# A nanobody at the edge of a Halobacterial output domain

The surface covered by this nanobody consisted of an exposed β-strand, a hydrophobic patch beside it, and a rim of polar residues from nearby helices and loops. It belonged to a Halobacterial output domain-containing protein from Natrialbaceae.

Target sequence: MHPALATALDRIAARKGCAPTALPPLYEAVDPEALAAVLESNPDVTVRFEYAGYRVVLGPGPDEVGVIDSRG

Starting nanobody: QVQLVESGGGLVQAGGSLRLSCTASGRTFSISDMAWFRQAPGKEREFLATVDWSDGKTYYMDSVKGRFTISRDKGKNTVYLQMDSLKPEDTAVYYCTAEFGSGVIIQYWGQGTQVTVSS

The predicted pose of the binder on its target:
């Protein structure tokens, strides 16, 4: 799993007060392998998607991770 | 898979104008929008304007509304930023972006072009 994606899942789990394994299936929101390929293909790319009630923003680079409550 | 190349930056005096261009190449068949950002020294990156790729509708931040105009040429996969009435505070590196997808949004960034506005 790409490090930025793993970080996002850990933060979402922490905010929900659960283990990461209790989160909704990630593949219903994104293809994790395709996501990793895109993030690795260009150092200046970002990816964003909705997952588990949060807006997830990854990149540019492996250390840039945003998790924003999309429910307002 | 997508490259963005900005051009048209440079040095201009206050009150002057510049036109930036950004051309997307590679796998560009599903661009959803293109946009311009800027980053001044010591500041966070700032969103400026966007254009919907299919219908050409535009949105501008208040800081540039009335002075900057975004437009696109779908046939050339190119977005433009016409910057008029330039001020020294517009000095920044200007970045082009292209967004793809609808559920999972992938945003590519250009390397930037320097705009310097002298008083």

All structures and effects described here came from a structure prediction model, and real binding may differ. Residues are numbered sequentially along each chain, without an antibody numbering scheme.

The nanobody's third binding loop, CDR3, lay along the target strand. Binder I105, Q107 and the framework residue W109 formed backbone hydrogen bonds with target R48, T46 and D44, respectively. Between them, binder V104, I106 and Y108 rested on the mostly hydrophobic patch, while binder E99 formed a salt bridge with target R48. Each variant was made from, and compared with, the best sequence so far, called the working design.

## Along the paired strand

The first variant combined I to V at position 105 with Y to F at position 108. The isoleucine had lain against target R48, and the tyrosine against target N42 and V45. The pair was predicted to impair binding and was dropped. Both new residues kept the same partners, so the contacts did not explain the cost of trimming a methyl and a hydroxyl group.

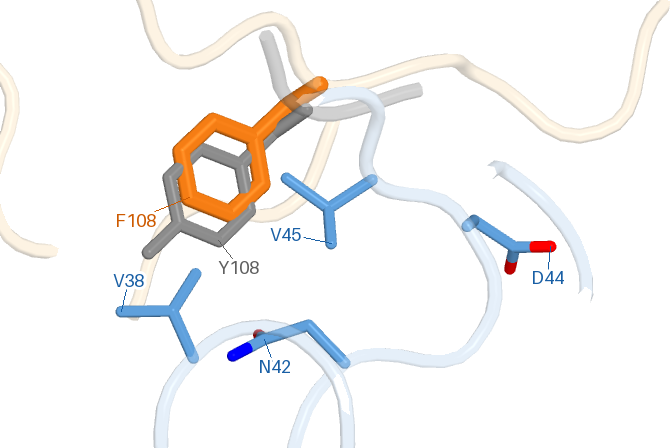
Y to F at binder position 108, with the old side chain gray, the new one orange, and target V38, N42, D44 and V45 blue. Throughout, dashed lines are the polar contacts of just the one model drawn; a bond that most other predictions lack is treated as absent in the text.

I to V at position 105 was tried again, now with G to K at position 103, where glycine had only grazed target R48, F49 and E50. This combination was predicted to improve binding and became the working design. V105 preserved the contacts with target R48, while K103 brushed the glycine's neighbors and also target E28. A positive charge near two glutamates may have helped, although neither substitution was tested alone.

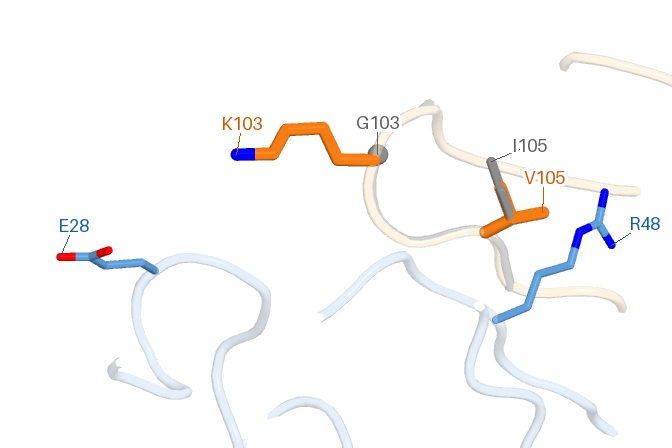
I to V at position 105 and G to K at position 103, beside target E28 and R48.

## Around the target's arginine

E to W at position 99 replaced the salt bridge partner of target R48. It was predicted to diminish binding sharply, and the model could not place the nanobody with confidence. A bulky, uncharged ring probably suited the arginine's surroundings less well than a carboxylate.

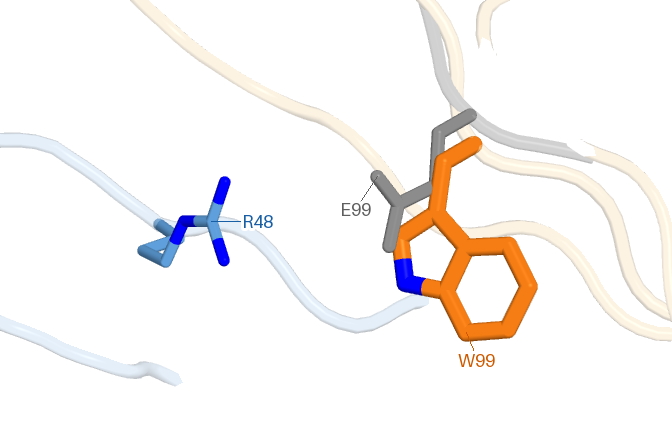
E to W at position 99, near target R48.

Another variant paired E to M at position 99 with I to T at position 106, changing the residues that met target R48 and V38. The predicted effect was strongly deleterious, and no reliable binding arrangement emerged. The lost charge, the polar threonine on a hydrophobic surface, or both could have been responsible.

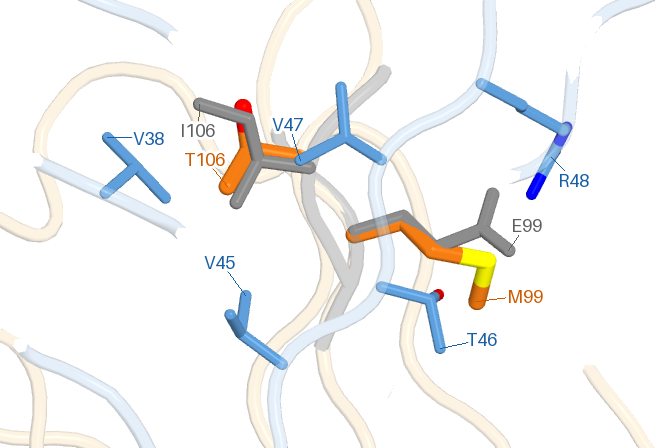
I to T at position 106 and E to M at position 99, laid onto the earlier design's pose, with target V38 and V45 through R48.

## The hydrophobic patch and its rim

Binder V104 sat against target V30 and F49. Changing V to Q at position 104 was predicted to impair binding severely, leaving the placement of the nanobody uncertain. Glutamine's amide needs hydrogen bond partners, which those nonpolar side chains were unlikely to supply.

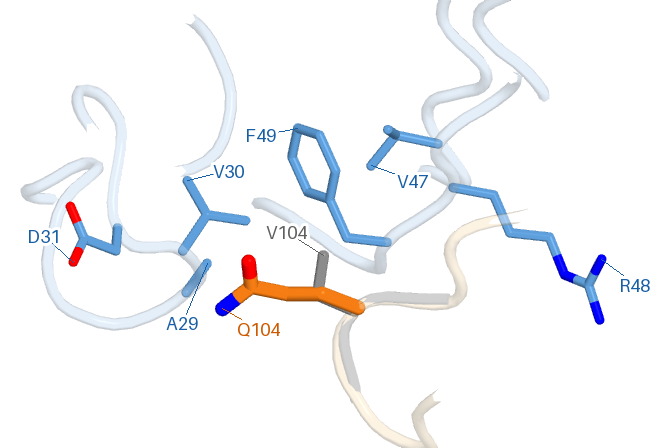
V to Q at position 104, among target residues including V30, V47 and F49.

Y to W at position 108 enlarged the ring that lay on target N42 and V45. This was predicted to diminish binding. Tryptophan reached the same residues, but the salt bridge between binder E99 and target R48 disappeared, perhaps a sign that the wider ring shifted the loop.

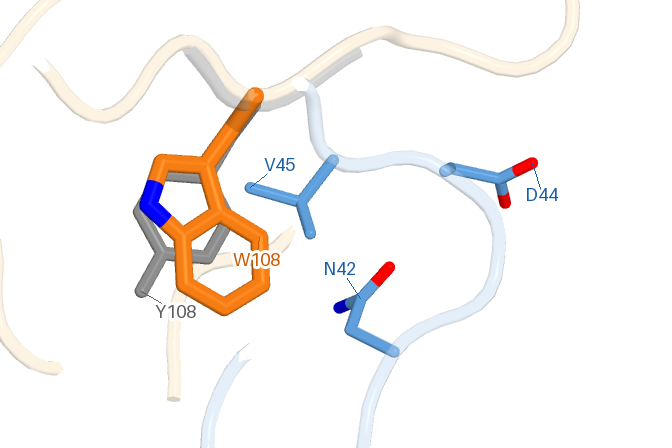
Y to W at position 108, beside target N42, D44 and V45.

Y to S at position 108 kept a hydroxyl but removed the ring covering target N42 and V45. The substitution was predicted to be highly deleterious, and the complex could not be modelled reliably. Serine was presumably too short to cover that surface.

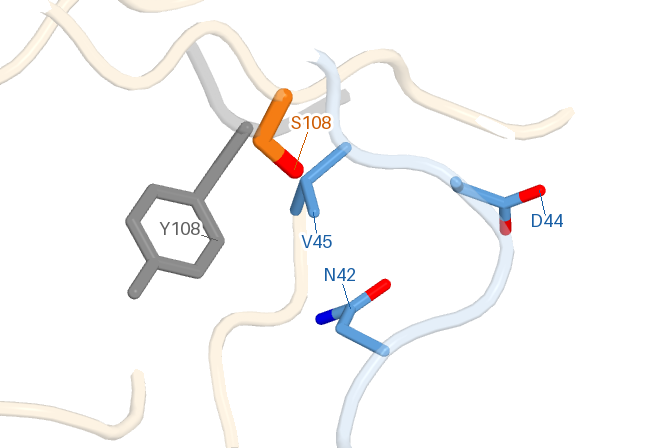
Y to S at position 108, with target N42, D44 and V45.

Next came K to P at position 103 together with I to M at position 106. The lysine had lightly touched target E28 and R48 through E50, and the isoleucine had leaned on target V38. Together they were predicted to diminish binding greatly. With no dependable structure, the cause stayed open: proline may have constrained the loop, or flexible methionine may have fitted less snugly than isoleucine.

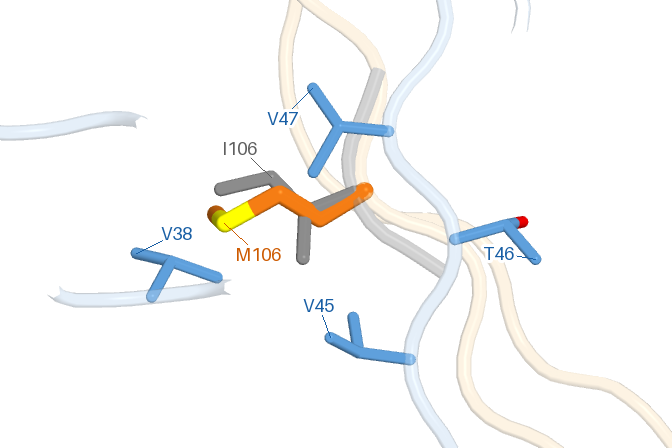
I to M at position 106, near target V38, V45, T46 and V47.

With Y to H at position 108, a smaller, more polar ring replaced the one on target N42 and V45. The change was predicted to impair binding. Histidine held on to target V45 but no longer rested on N42. Its penalty was milder than serine's, suggesting that a ring preserved part of tyrosine's contribution.

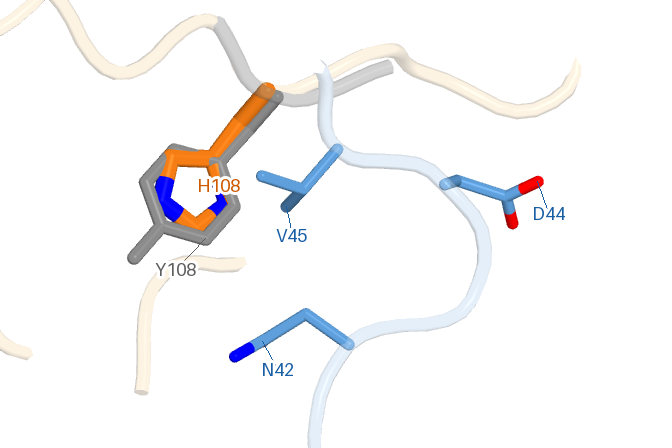
Y to H at position 108, alongside target N42, D44 and V45.

V to F at position 104 exchanged the small side chain facing target V30 and F49 for an aromatic one. It was predicted to be strongly deleterious and gave no trustworthy docked structure. Hydrophobicity alone was apparently insufficient here, and shape probably mattered too.

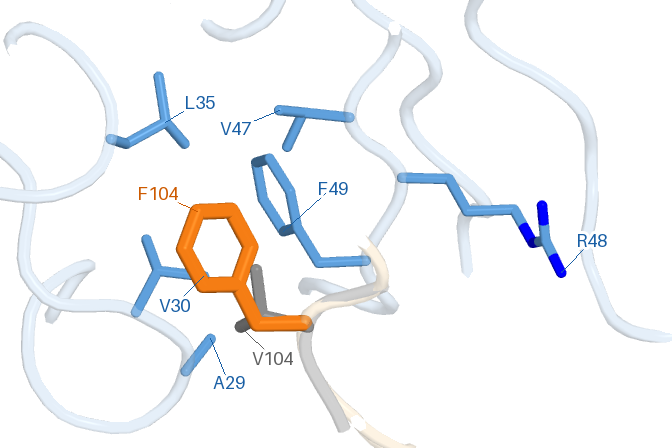
V to F at position 104, among target residues including V30, L35, V47 and F49.

## Both faces of the strand

Binder Q107 hydrogen-bonded to target T46, both between backbones and through a side chain. Substituting Q to I at position 107 was predicted to boost binding, and it joined K103 and V105 in the working design. Isoleucine retained the backbone bond and traded the other for nonpolar contact with the threonine. Elsewhere, binder W109 gained contact with target V45 and a hydrogen bond to T46, and binder Q1 met target N42. β-branched residues favor extended backbones, so isoleucine may have steadied the strand pairing.

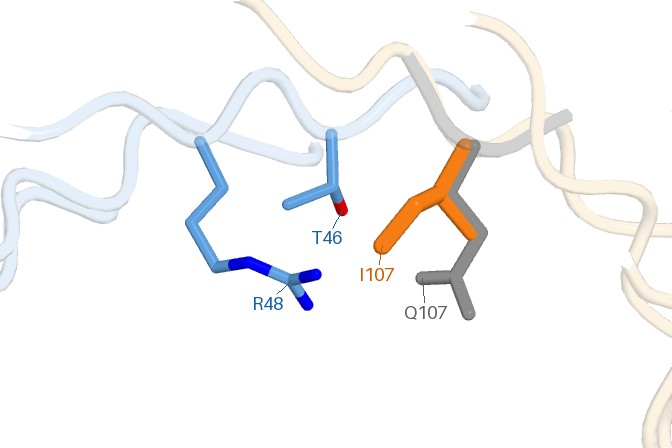
Q to I at position 107, beside target T46 and R48.

In this working design, binder V104 rested mainly on target V30. V to W at position 104 was predicted to impair binding. Tryptophan spread across target V30, A34, L35, V47 and F49, while binder Q1 left target N42. Touching more of the target was evidently not enough, possibly because accommodating the ring disturbed the fit elsewhere.

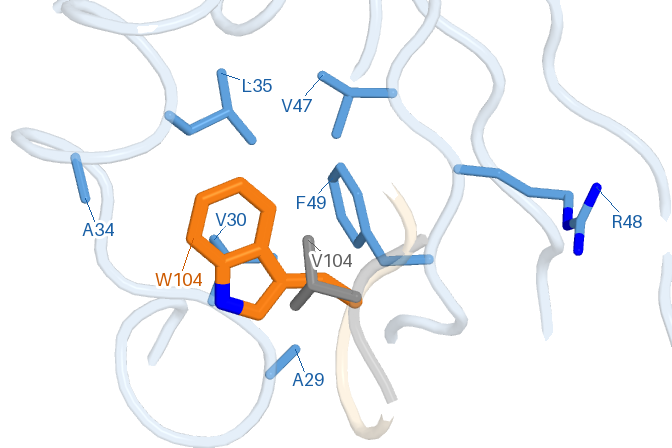
V to W at position 104, among target residues including V30, A34, L35, V47 and F49.

## CDR1 and the strand's neighbors

D to S at position 33 changed a CDR1 residue with no stable target contact, and came with V to I at position 105, opposite target R48. The variant was predicted to be neutral and was not kept. Binder S33 also made no lasting contact, and I105 preserved the valine's interactions. Binder Q1 lost target N42, and binder E99 lost its salt bridge, without an apparent net cost.

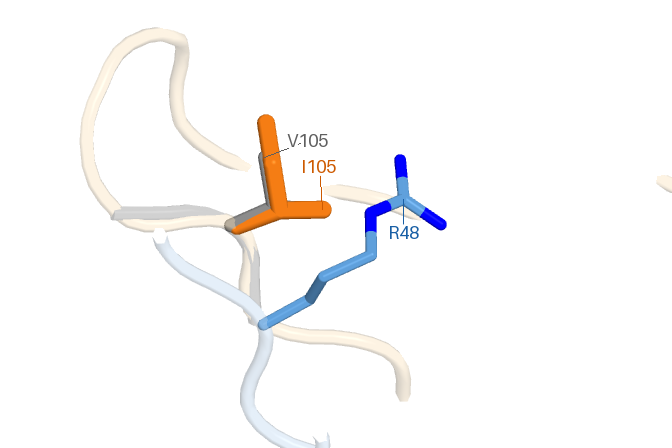
V to I at position 105, next to target R48.

E to I at position 99 and Y to K at position 108 replaced the partner of target R48 and the ring on target N42 and V45. This pairing was predicted to be deleterious. I99 found no steady partner, and K108 only skimmed target D44 and V45. Binder I106 moved from target V38 to V45, while binder Q1 and I107 lost their packing. Either substitution could have unsettled the interface.

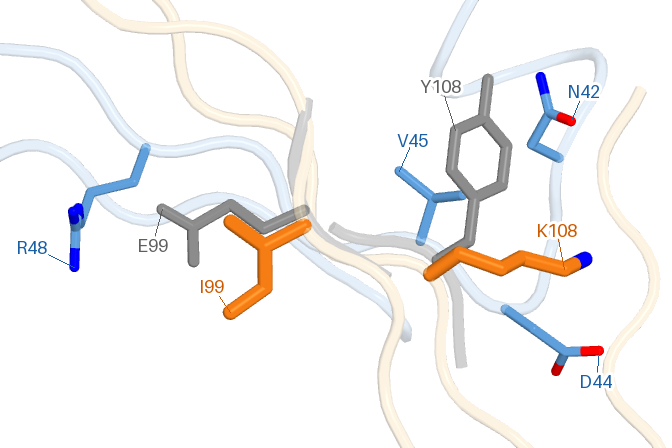
Y to K at position 108 and E to I at position 99, with target N42, D44, V45 and R48.

S to N at position 32, another CDR1 site without a steady target contact, was combined with V to I at position 105, against target R48. The result was predicted to be beneficial, and both substitutions entered the working design. Binder N32 formed no lasting contact, and I105 engaged target R48 as valine had. The E99 salt bridge faded to a light touch, and binder Q1 and I107 stopped packing against target N42 and T46, respectively. The contacts offered no explanation for the gain.

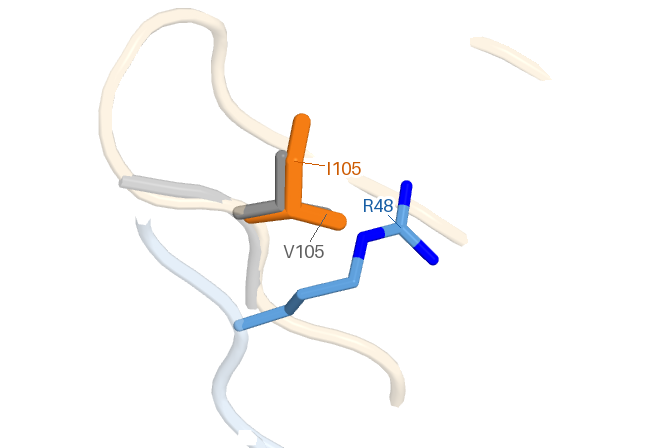
V to I at position 105, shown with target R48.

## Side chains across the strand

E to S at position 99 was tested with I to W at position 107. By now the glutamate only brushed target R48, while the isoleucine shared a backbone bond with target T46. The two were predicted to diminish binding substantially. S99 made no stable contact, whereas W107 kept the backbone bond and covered target T46 and R48, and binder I106 reached target V47. Losing a nearby negative charge or a β-branched residue may have outweighed the added packing.

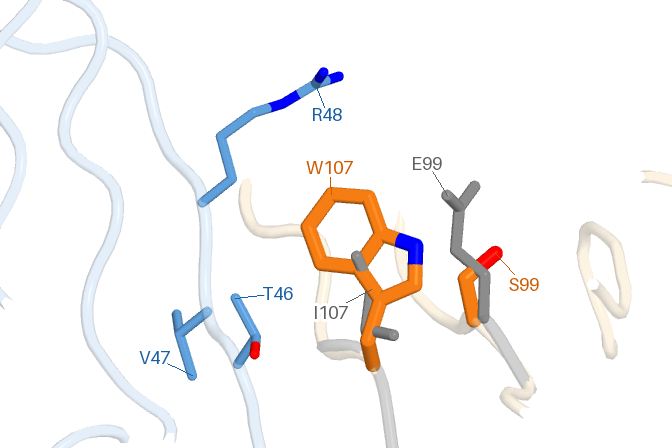
I to W at position 107 and E to S at position 99, near target T46, V47 and R48.

I to V at position 105 and I to F at position 107 altered the residues paired with target R48 and T46. This variant was predicted to impair binding. The backbone bonds survived, and binder Q111 gained a hydrogen bond to target D44. F107 lay across target T46 and R48, but V105 no longer pressed against the arginine, which may have been a poor trade.

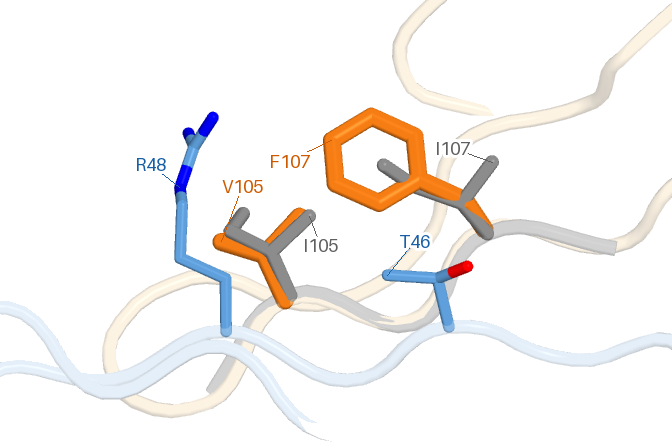
I to F at position 107 and I to V at position 105, opposite target T46 and R48.

V to P at position 104 accompanied Y to F at position 108, replacing residues that touched target V30 and V45, respectively. The combination was predicted to be deleterious. P104 contacted target V30, V47 and F49, and F108 contacted target N42 and V45. Proline's restricted backbone or the missing tyrosine hydroxyl might account for the result, but their effects could not be separated.

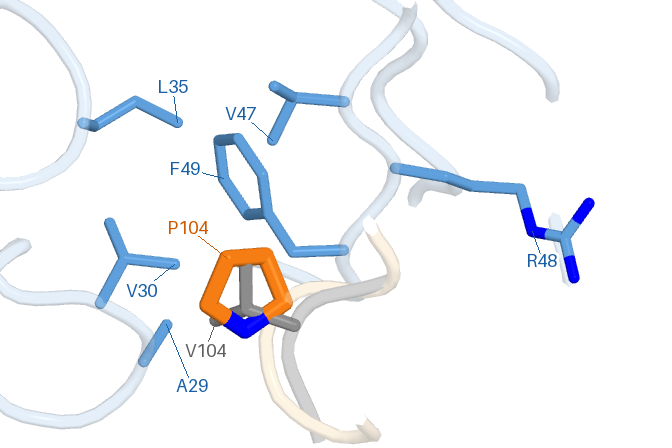
V to P at position 104, among target residues including V30, V47 and F49.

## The whole interface

The best design carried S to N at position 32, G to K at position 103 and Q to I at position 107, with position 105 back at its original isoleucine. Together, these were predicted to improve binding greatly over the start, and the interface was modelled with confidence. Binder Q1 now hydrogen-bonded to target S41.

Final nanobody: QVQLVESGGGLVQAGGSLRLSCTASGRTFSINDMAWFRQAPGKEREFLATVDWSDGKTYYMDSVKGRFTISRDKGKNTVYLQMDSLKPEDTAVYYCTAEFGSKVIIIYWGQGTQVTVSS

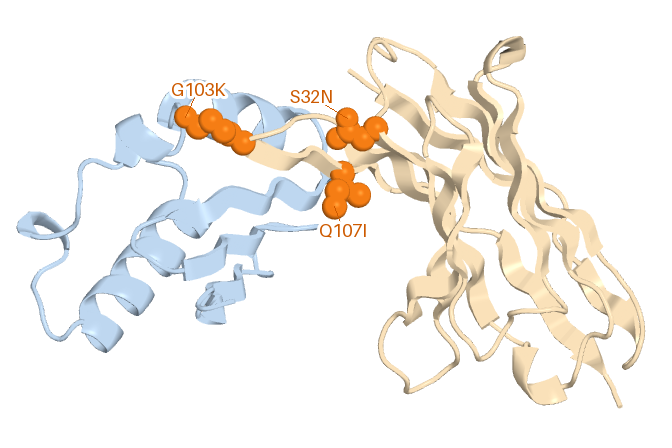
The final complex, with the target pale blue, the binder pale orange, and side chains that differ from the start as orange spheres.

The predictions favored a binder that paired its backbone with the target's exposed strand, using positions 105, 107 and 109 against target R48, T46 and D44. β-branched hydrophobic residues suited 105 and 107, with the clearest evidence for isoleucine at 107, and tryptophan was present throughout at 109. On the adjoining patch, the preferred residues were valine at 104 against target V30 and tyrosine at 108 against target V45. Isoleucine at 106 covered target V38, though its replacements were only tested alongside other substitutions.

At the margins, the predictions favored keeping glutamate at 99, even without a persistent salt bridge, while binder K103 and N32 were each supported only as part of a pair. They disfavored polar or aromatic replacements at 104, removing or resizing the ring at 108, and the combinations that put proline in CDR3 or an aromatic residue at 107. Against this surface, side chains that fitted the paired strand were predicted to serve binding better than larger ones that simply touched more of the target.